An antibody Fv against an archaeal DUF1858 protein

The starting design is an antibody Fv that sits across helices and neighbouring loops of its target, a DUF1858 domain-containing protein from a Candidatus Pacearchaeota archaeon. Every structure and binding effect described here is computed, not measured.

Target sequence: MVGKLITKDTILMEAIEKYPGIAVVLTGYGLHCVGCHFSNMDTIKSGAKIHGLSDEEIEFMLKDVNKIALESVKNKKLDE

Starting design: VH: EVQLVESGGGLVQPGGSLRLSCAASGFTFSSYLMVWVRQAPGKGLEWVAFILNNSSEKYYADTMKGRFTISRDNSKNTLYLQMNSLRAEDTAVYYCTRMVFSPKQPEVWGQGTLVTVSS VL: DIQMTQSPSSLSASVGDRVTITCSASSSSLLIYWYQQKPGKSPKPWIYRDDILYSGVPSRFSGSGSGTDFTLTISSLQPEDFATYYCQHISYNSITFGQGTKVEIK

Modelled complex:
């Protein structure tokens, strides 16, 4: 699938590090938590499941984070 | 049941300061983005600030320009808004909200607290 | 900053009318939501993104749009639909509301 930067199997902490702007979406779904017990190896899916998100909610969230991530890539190219 | 209750509003003179509080219950407060939104009488909604569940990640509307500070105490399930150098145009009802972006989770707004800035 | 401009600011309409509210962003907008607010009450989420209705929202409401231009449509206005409607954009570092559209009876 062309055009997706983040999948359900992407490591959560790596996605936030690469695309810090997705944090607003993640916390809008209840995921990004200081003091939450998730490991550096939690994926988007596993982290979302720990916080009780349904498969449908994970699908919505992935679409939203990819929109933000893709926008940051486009903005970076324009600034170059 | 998810509830948000604002307090700390009142009458204050221009140039004064006021601290708003928002007490949260019925959800895992430390997992969610929290937002302050205001509405001047007869006017539209205006975003003030949001804070991620990481207390160091805070964002403000340009019009608040360092006069307002959002903060949270996750151990007390409380959101705060410190307002300094208040002006007449800051008169509004201030809402705290747990803004959620999932259509499957309830979005909750408080009932608001009125701040009036007048001599 | 993204600015959101709603049109019209207000409108008067009769029960049964088709109503269209537009929202234009100053640059490409990716996360758009709509809210309904009645006097004396907190806003209620209404349309998620540009076309998904929140639970309890009647099917006479619909949303559409892309890029910078978005619409909320009420196919046949009902008495309970008289309210103010706001569009909202969310980005990684800001939230922006439109000015609102007040839908009034008559």
């Amino acid at each position: 699938m062309v055009g997706k930067l983040i999948t359900k199997d992407t490591i959560l902490m790596e996605a936030i590090e690469k695309y810090p702007g997705i944090a607003v979406v993640l916390t809008g779904y209840g995921l990004h938590c200081v003091g939450c017990h998730f490991s550096n190896m939690d994926t988007i899916k596993s982290g979302a499941k720990i916080h009780g998100l349904s498969d449908e909610e994970i699908e919505f969230m992935l679409k939203d984070v990819n929109k933000i991530a893709l926008e940051s890539v486009k903005n970076k190219k324009l600034d170059e | 049941e998810v509830q948000l209750v604002e307090s700390g509003g009142g009458l204050v003179q221009p140039g004064g300061s006021l601290r708003l509080s928002c007490a949260a219950s019925g959800f895992t407060f430390s997992s969610y983005l929290m937002v302050w939104v205001r509405q001047a009488p007869g006017k539209g909604l205006e975003w003030v600030a949001f804070i991620l569940n990481n207390s160091s990640e805070k964002y403000y509307a340009d019009t608040m320009k360092g006069r307002f500070t959002i903060s949270r105490d996750n151990s007390k399930n409380t959101l705060y808004l410190q307002m300094n150098s208040l002006r007449a145009e800051d008169t509004a009802v201030y809402y705290c909200t747990r803004m959620v972006f999932s259509p499957k989770q309830p979005e909750v707004w408080g009932q608001g607290t009125l701040v009036t800035v007048s001599s | 900053d993204i600015q959101m401009t709603q049109s019209p600011s207000s409108l008067s309409a009769s029960v049964g009318d088709r109503v269209t509210i537009t929202c234009s962003a100053s640059s490409s907008s990716l996360l758009i939501y709509w809210y309904q607010q009645k006097p004396g009450k907190s806003p209620k989420p209404w349309i998620y993104r540009d076309d998904i209705l929140y639970s309890g929202v009647p099917s006479r409401f619909s949303g559409s749009g892309s890029g910078t231009d978005f619409t909320l449509t009420i196919s046949s206005l009902q008495p309970e639909d008289f309210a103010t409607y706001y569009c909202q954009h969310i980005s990684y570092n800001s939230i922006t509301f439109g000015q609102g559209t007040k839908v009034e009876i008559k």

Numbering is sequential along each chain. VH Leu33, Phe50 and Phe101 gather around target Val24, with VH Phe101 also covering target Val25, Gly28 and Tyr29. VH CDR3 continues past the target's acidic Glu56 and Glu57, while VL Arg49 forms a salt bridge with target Asp64. Each step is compared with the reference, the best design so far.

Would VH Ser31 to Ala with VH Phe50 to Glu be a gain or a loss? A large predicted loss. Their contacts, target Gly30 and Val24 respectively, give way to an uncertain pose. A charge beside nonpolar valine is a plausible cause.

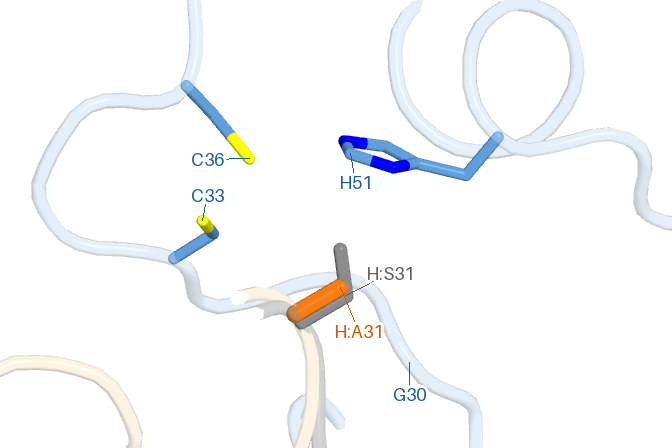
VH Ser31 to Ala, overlaid on the earlier pose, with the old side chain gray, the new orange, and target Gly30, Cys33, Cys36 and His51 blue. Only one of the repeated predictions is pictured each time, with dashes for its possible hydrogen bonds; the discussion ignores those that don't recur across predictions.

If we introduce VH Phe50 to Asn, VH Phe101 to Tyr and VL Arg49 to Gly, should we expect improvement? No, expect a steep decline. No reliable pose emerges, perhaps because the side chains around target Val24 become more polar just as the bridge to target Asp64 disappears.

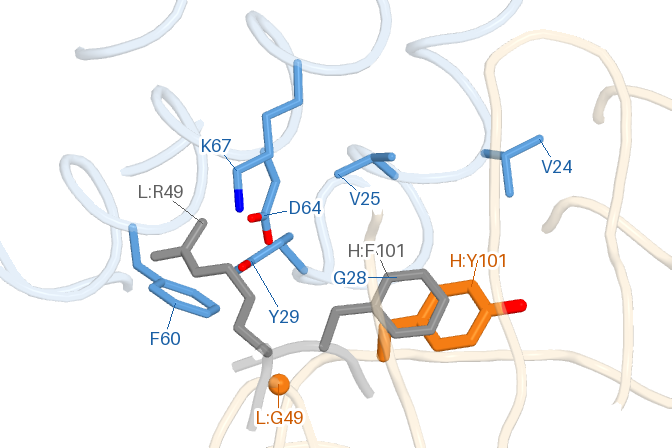
VH Phe101 to Tyr and VL Arg49 to Gly, with target Val24, Tyr29 and Asp64.

What do VH Ser31 to Tyr and VH Leu33 to Arg do to predicted affinity? They reduce it sharply. The leucine rests against target Val24 and Thr27, where a long, charged arginine probably fits badly, though the variant's placement is unclear.

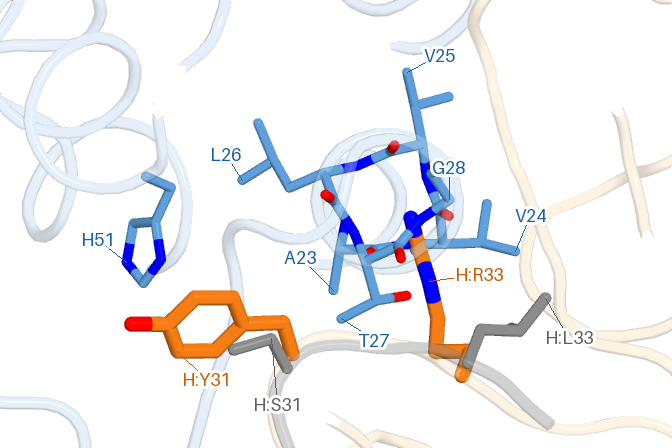
VH Leu33 to Arg and Ser31 to Tyr, overlaid on the earlier pose near target Val24 and Thr27.

Are VH Leu33 to Ile, Lys104 to Arg and Gln105 to Glu together a gain or a loss? A predicted gain, and they enter the reference. Isoleucine keeps the contacts with target Val24 and Thr27. Arginine shifts the salt bridge from target Glu56 to Glu57, while the new glutamate gives up glutamine's hydrogen bond to that residue. The new pairing may outweigh the lost bond.

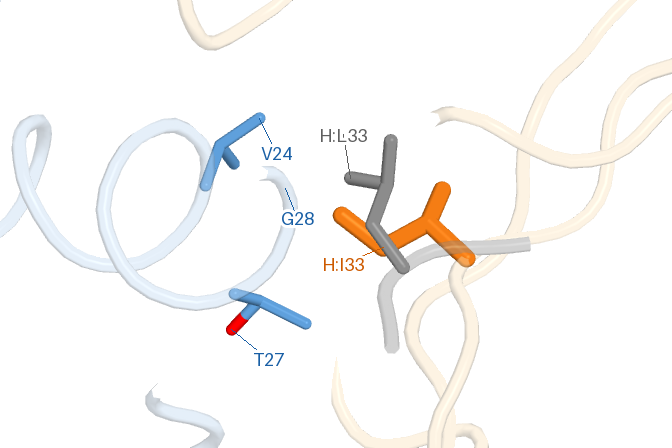
VH Leu33 to Ile, with target Val24, Thr27 and Gly28.

Should VH Phe50 to Leu and VH Phe101 to Asp improve the binder? No, expect it to fare much worse. The pose becomes doubtful. Leucine stays hydrophobic, so the likelier culprit is aspartate, which puts a charge where a ring covers target Val25, Gly28 and Tyr29.

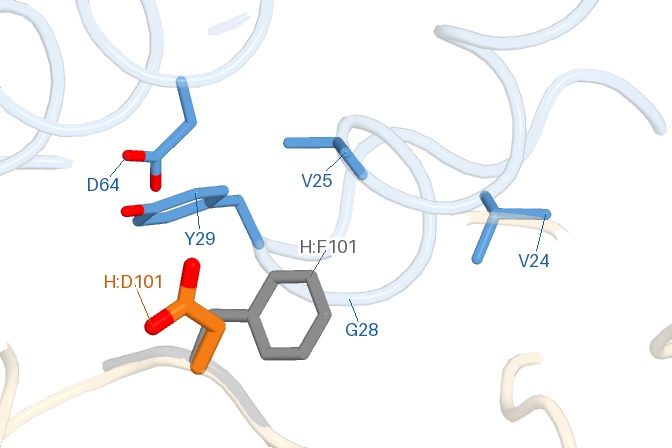
VH Phe101 to Asp, overlaid on the earlier pose near target Val25, Gly28 and Tyr29.

How do VH Ser102 to Thr and VH Pro103 to Leu affect modelled affinity? They raise it, and both carry forward. Serine's hydrogen bond to target Glu57 becomes threonine packing against target Tyr29 and Glu57, plausibly helped by the extra methyl group. Leucine, like proline before it, only grazes that glutamate.

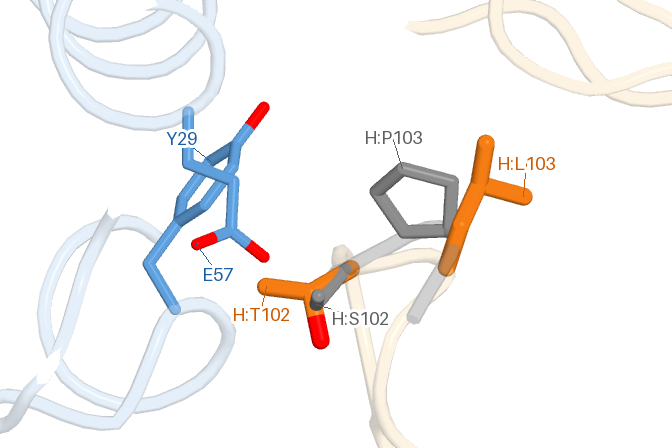
VH Ser102 to Thr and Pro103 to Leu, with target Tyr29 and Glu57.

Would VH Ile33 to Thr with VL Tyr92 to Ile help or hurt? The prediction is a heavy loss. Threonine leaves target Val24 and just brushes Thr27. VL Ile92 keeps target Gly21 and Ile68 but also loses Val24. VH Met99 now meets that valine, apparently without making up the difference.

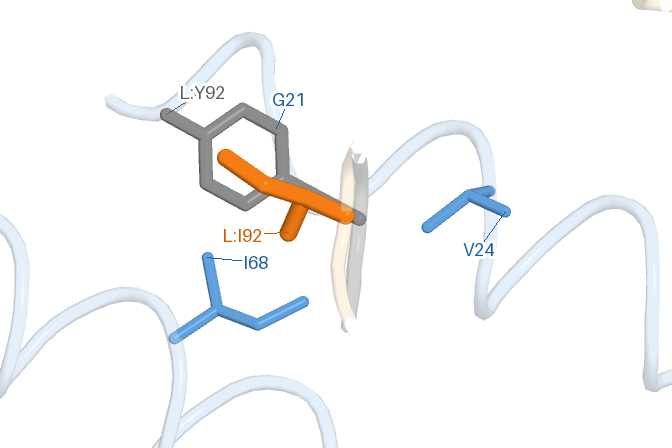
VL Tyr92 to Ile, with target Gly21, Val24 and Ile68.

Can we expect improvement from VH Phe101 to Ala, VL Arg49 to Leu and VL Tyr92 to Asp? No, a large decline is predicted. The substitutions remove two rings from the target's Gly21 to Tyr29 stretch and the charge facing its Asp64. No convincing pose remains, and any of them could be responsible.

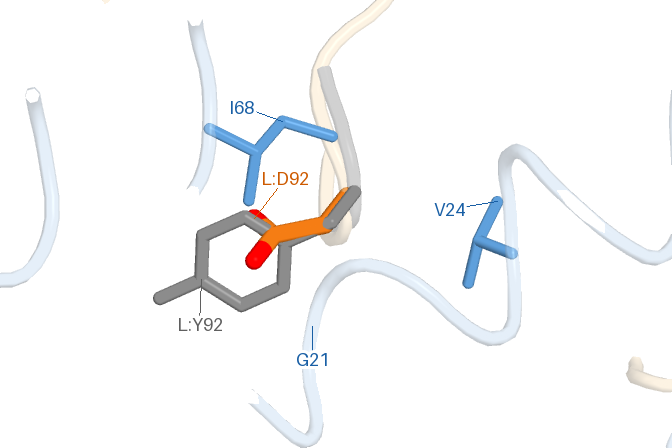
VL Tyr92 to Asp, overlaid on the earlier pose near target Gly21, Val24 and Ile68.

What happens to affinity with VH Phe101 to Met, VL Ser29 to Asp and VL Leu31 to Ile? It is predicted to rise, making this the reference. Flexible, nonpolar methionine preserves the packing against target Val25, Gly28 and Tyr29 and the backbone hydrogen bond to Gly28. Both new VL residues make only glancing contact. Elsewhere, VH Met99 reaches target Val24, VH Arg104 reaches target Leu53, and VH Thr102 hydrogen-bonds to target Glu57, suggesting a better-seated loop.

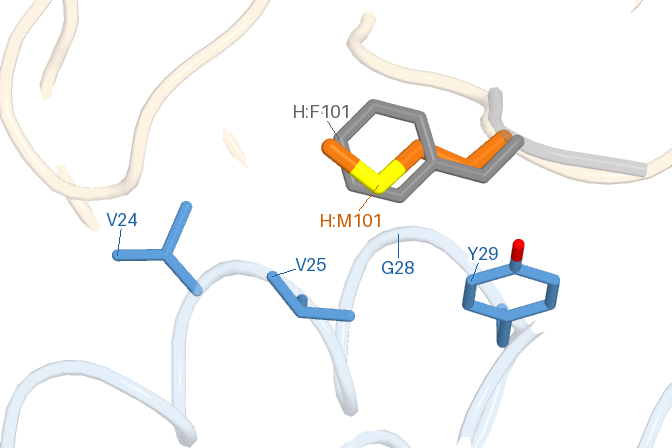
VH Phe101 to Met, with target Val24, Val25, Gly28 and Tyr29.

Is VH Glu105 to Ser with VL Ser91 to Ala a gain or a loss? A large computed loss, with no dependable pose. The glutamate has no lasting target contact and VL Ser91 merely skims target Val24, so the contacts do not explain it.

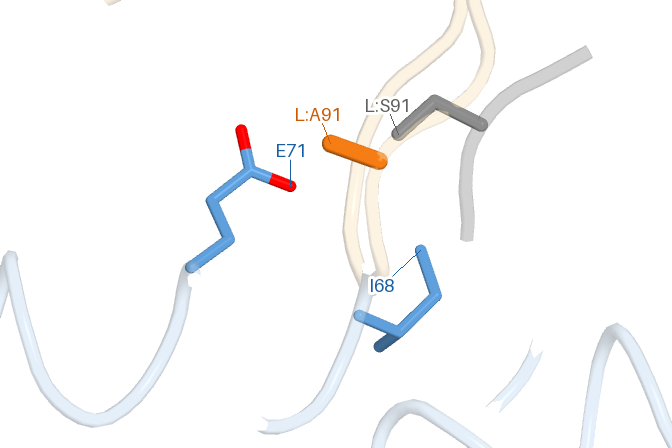
VL Ser91 to Ala, with target Ile68 and Glu71.

If we try VH Met101 to Arg, VL Arg49 to Asn and VL Tyr92 to Asn, should binding improve? No, expect a severe drop. The pose is unresolved. Arginine probably suits the surface around target Val25 poorly, and short asparagines are unlikely to replace the bridge to target Asp64 or the ring against target Ile68.

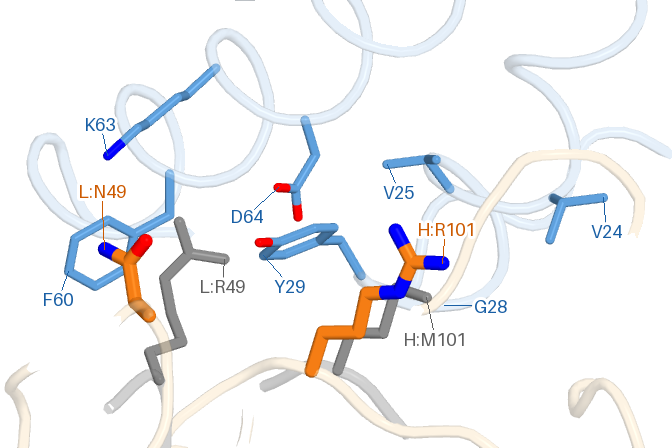
VH Met101 to Arg and VL Arg49 to Asn, with target Val25, Tyr29, Phe60 and Asp64.

What do VH Met101 to Glu and VL Tyr92 to Thr do to expected affinity? They lower it greatly. The variant cannot be placed with confidence, consistent with polar replacements spoiling the nonpolar cover over target Val24 and Val25.

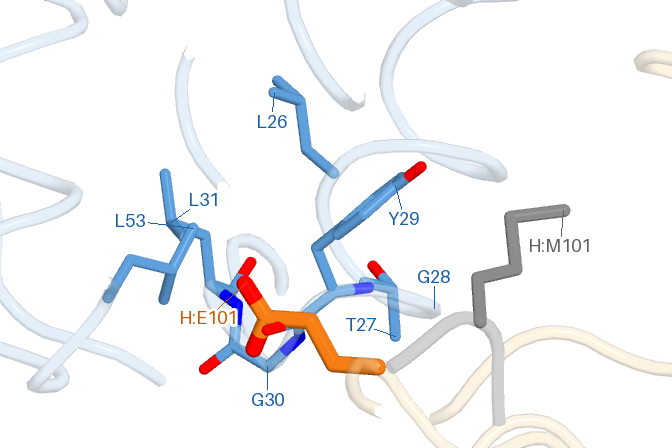
VH Met101 to Glu, overlaid on the earlier pose near target Gly28, Tyr29 and Leu53.

Would VH Ser31 to Asp with VL Arg49 to Pro be a gain or a loss? A predicted loss. Aspartate stays against target His32 but loses a backbone hydrogen bond to it. Proline gives up arginine's hydrogen bond to target Tyr29, packing against Phe60 and bridge to Asp64. A new bridge from VL Asp29 to target Lys74 seems too little to compensate.

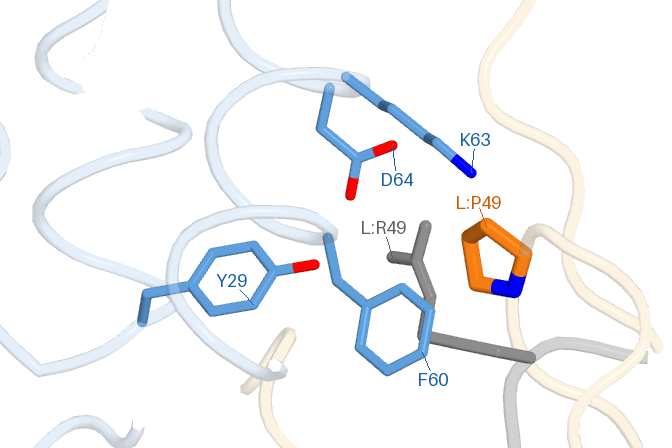
VL Arg49 to Pro, with target Tyr29, Phe60, Lys63 and Asp64.

Should we expect improvement if VH Ser31 to Asp comes with VH Ser55 to Gly instead? No, expect no meaningful change, so the reference stands. The contacts with target His32 survive, and VH position 55 has no steady partner either way. This points to proline as the main problem in the previous step.

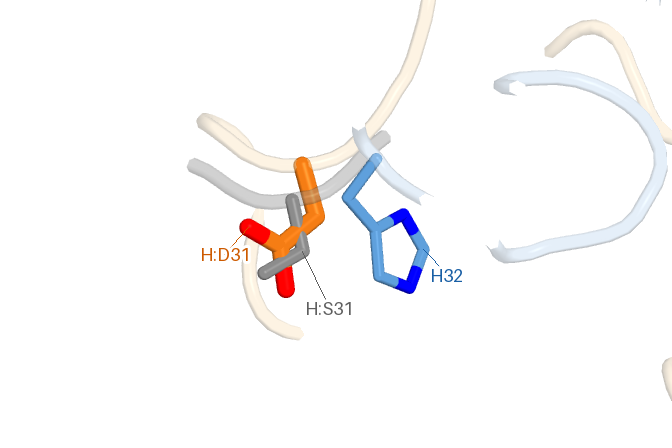
VH Ser31 to Asp, with target His32.

How does affinity respond to VH Glu105 to Leu and VL Ser91 to Tyr? It is predicted to fall steeply, and the pose is again uncertain. Neither original residue has much target contact. One or both may support loop shape, but that is conjecture.

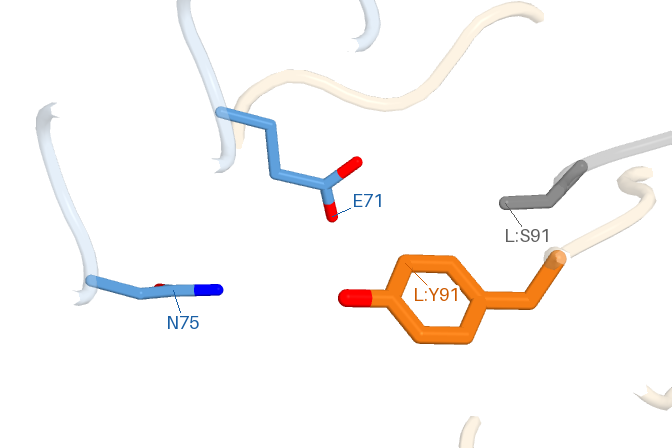
VL Ser91 to Tyr, with target Glu71 and Asn75.

Do VH Thr102 to Phe and VL Arg49 to Trp amount to a gain or a loss? A modelled loss. Phenylalanine trades target Tyr29 and Glu57 for Phe60. Tryptophan lies along target Lys63, Asp64 and Lys67, replacing the salt bridge with a hydrogen bond, while VH Phe50 loses target Val24. Added bulk seems a poor exchange for matched polar partners.

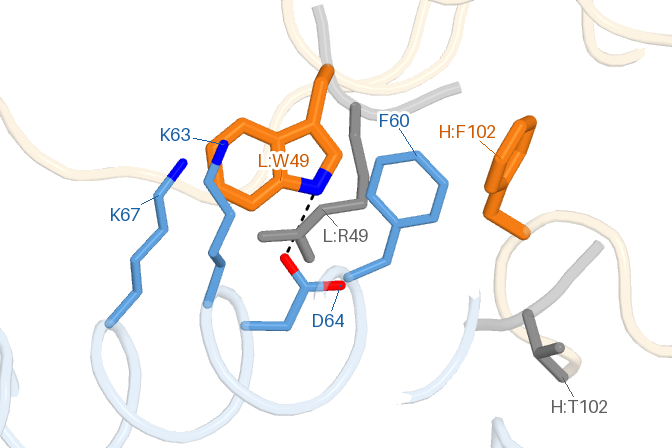
VL Arg49 to Trp and VH Thr102 to Phe near target Phe60, Lys63, Asp64 and Lys67, with the old binder overlaid on the new pose.

The best design overall carries VH Ile33, Met101, Thr102, Leu103, Arg104 and Glu105, plus VL Asp29 and Ile31. It is predicted to be far better than the start, with moderate confidence in its interface.

Final design: VH: EVQLVESGGGLVQPGGSLRLSCAASGFTFSSYIMVWVRQAPGKGLEWVAFILNNSSEKYYADTMKGRFTISRDNSKNTLYLQMNSLRAEDTAVYYCTRMVMTLREPEVWGQGTLVTVSS VL: DIQMTQSPSSLSASVGDRVTITCSASSSDLIIYWYQQKPGKSPKPWIYRDDILYSGVPSRFSGSGSGTDFTLTISSLQPEDFATYYCQHISYNSITFGQGTKVEIK

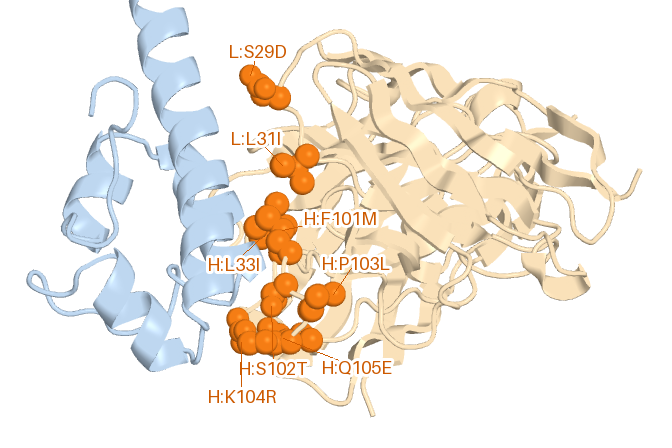
The final complex, with the target pale blue, the binder pale orange and side chains changed from the start as orange spheres.

The predictions favor hydrophobic cover over the target's Gly21 to Tyr29 stretch. VH Ile33, Phe50 and Met99 and VL Tyr92 surround target Val24, while VH position 101 suits a sizeable nonpolar side chain, methionine or phenylalanine, with its backbone bonded to target Gly28. Beside this patch, they favor arginines at VH 104 and VL 49, facing target Glu57 and Asp64, and a small hydroxyl-bearing residue at VH 102.

They disfavor charged or small polar residues in the hydrophobic cover, removing VL Arg49, and replacing VH Glu105 and VL Ser91 together. Because every step combines substitutions, each single-position preference remains an inference.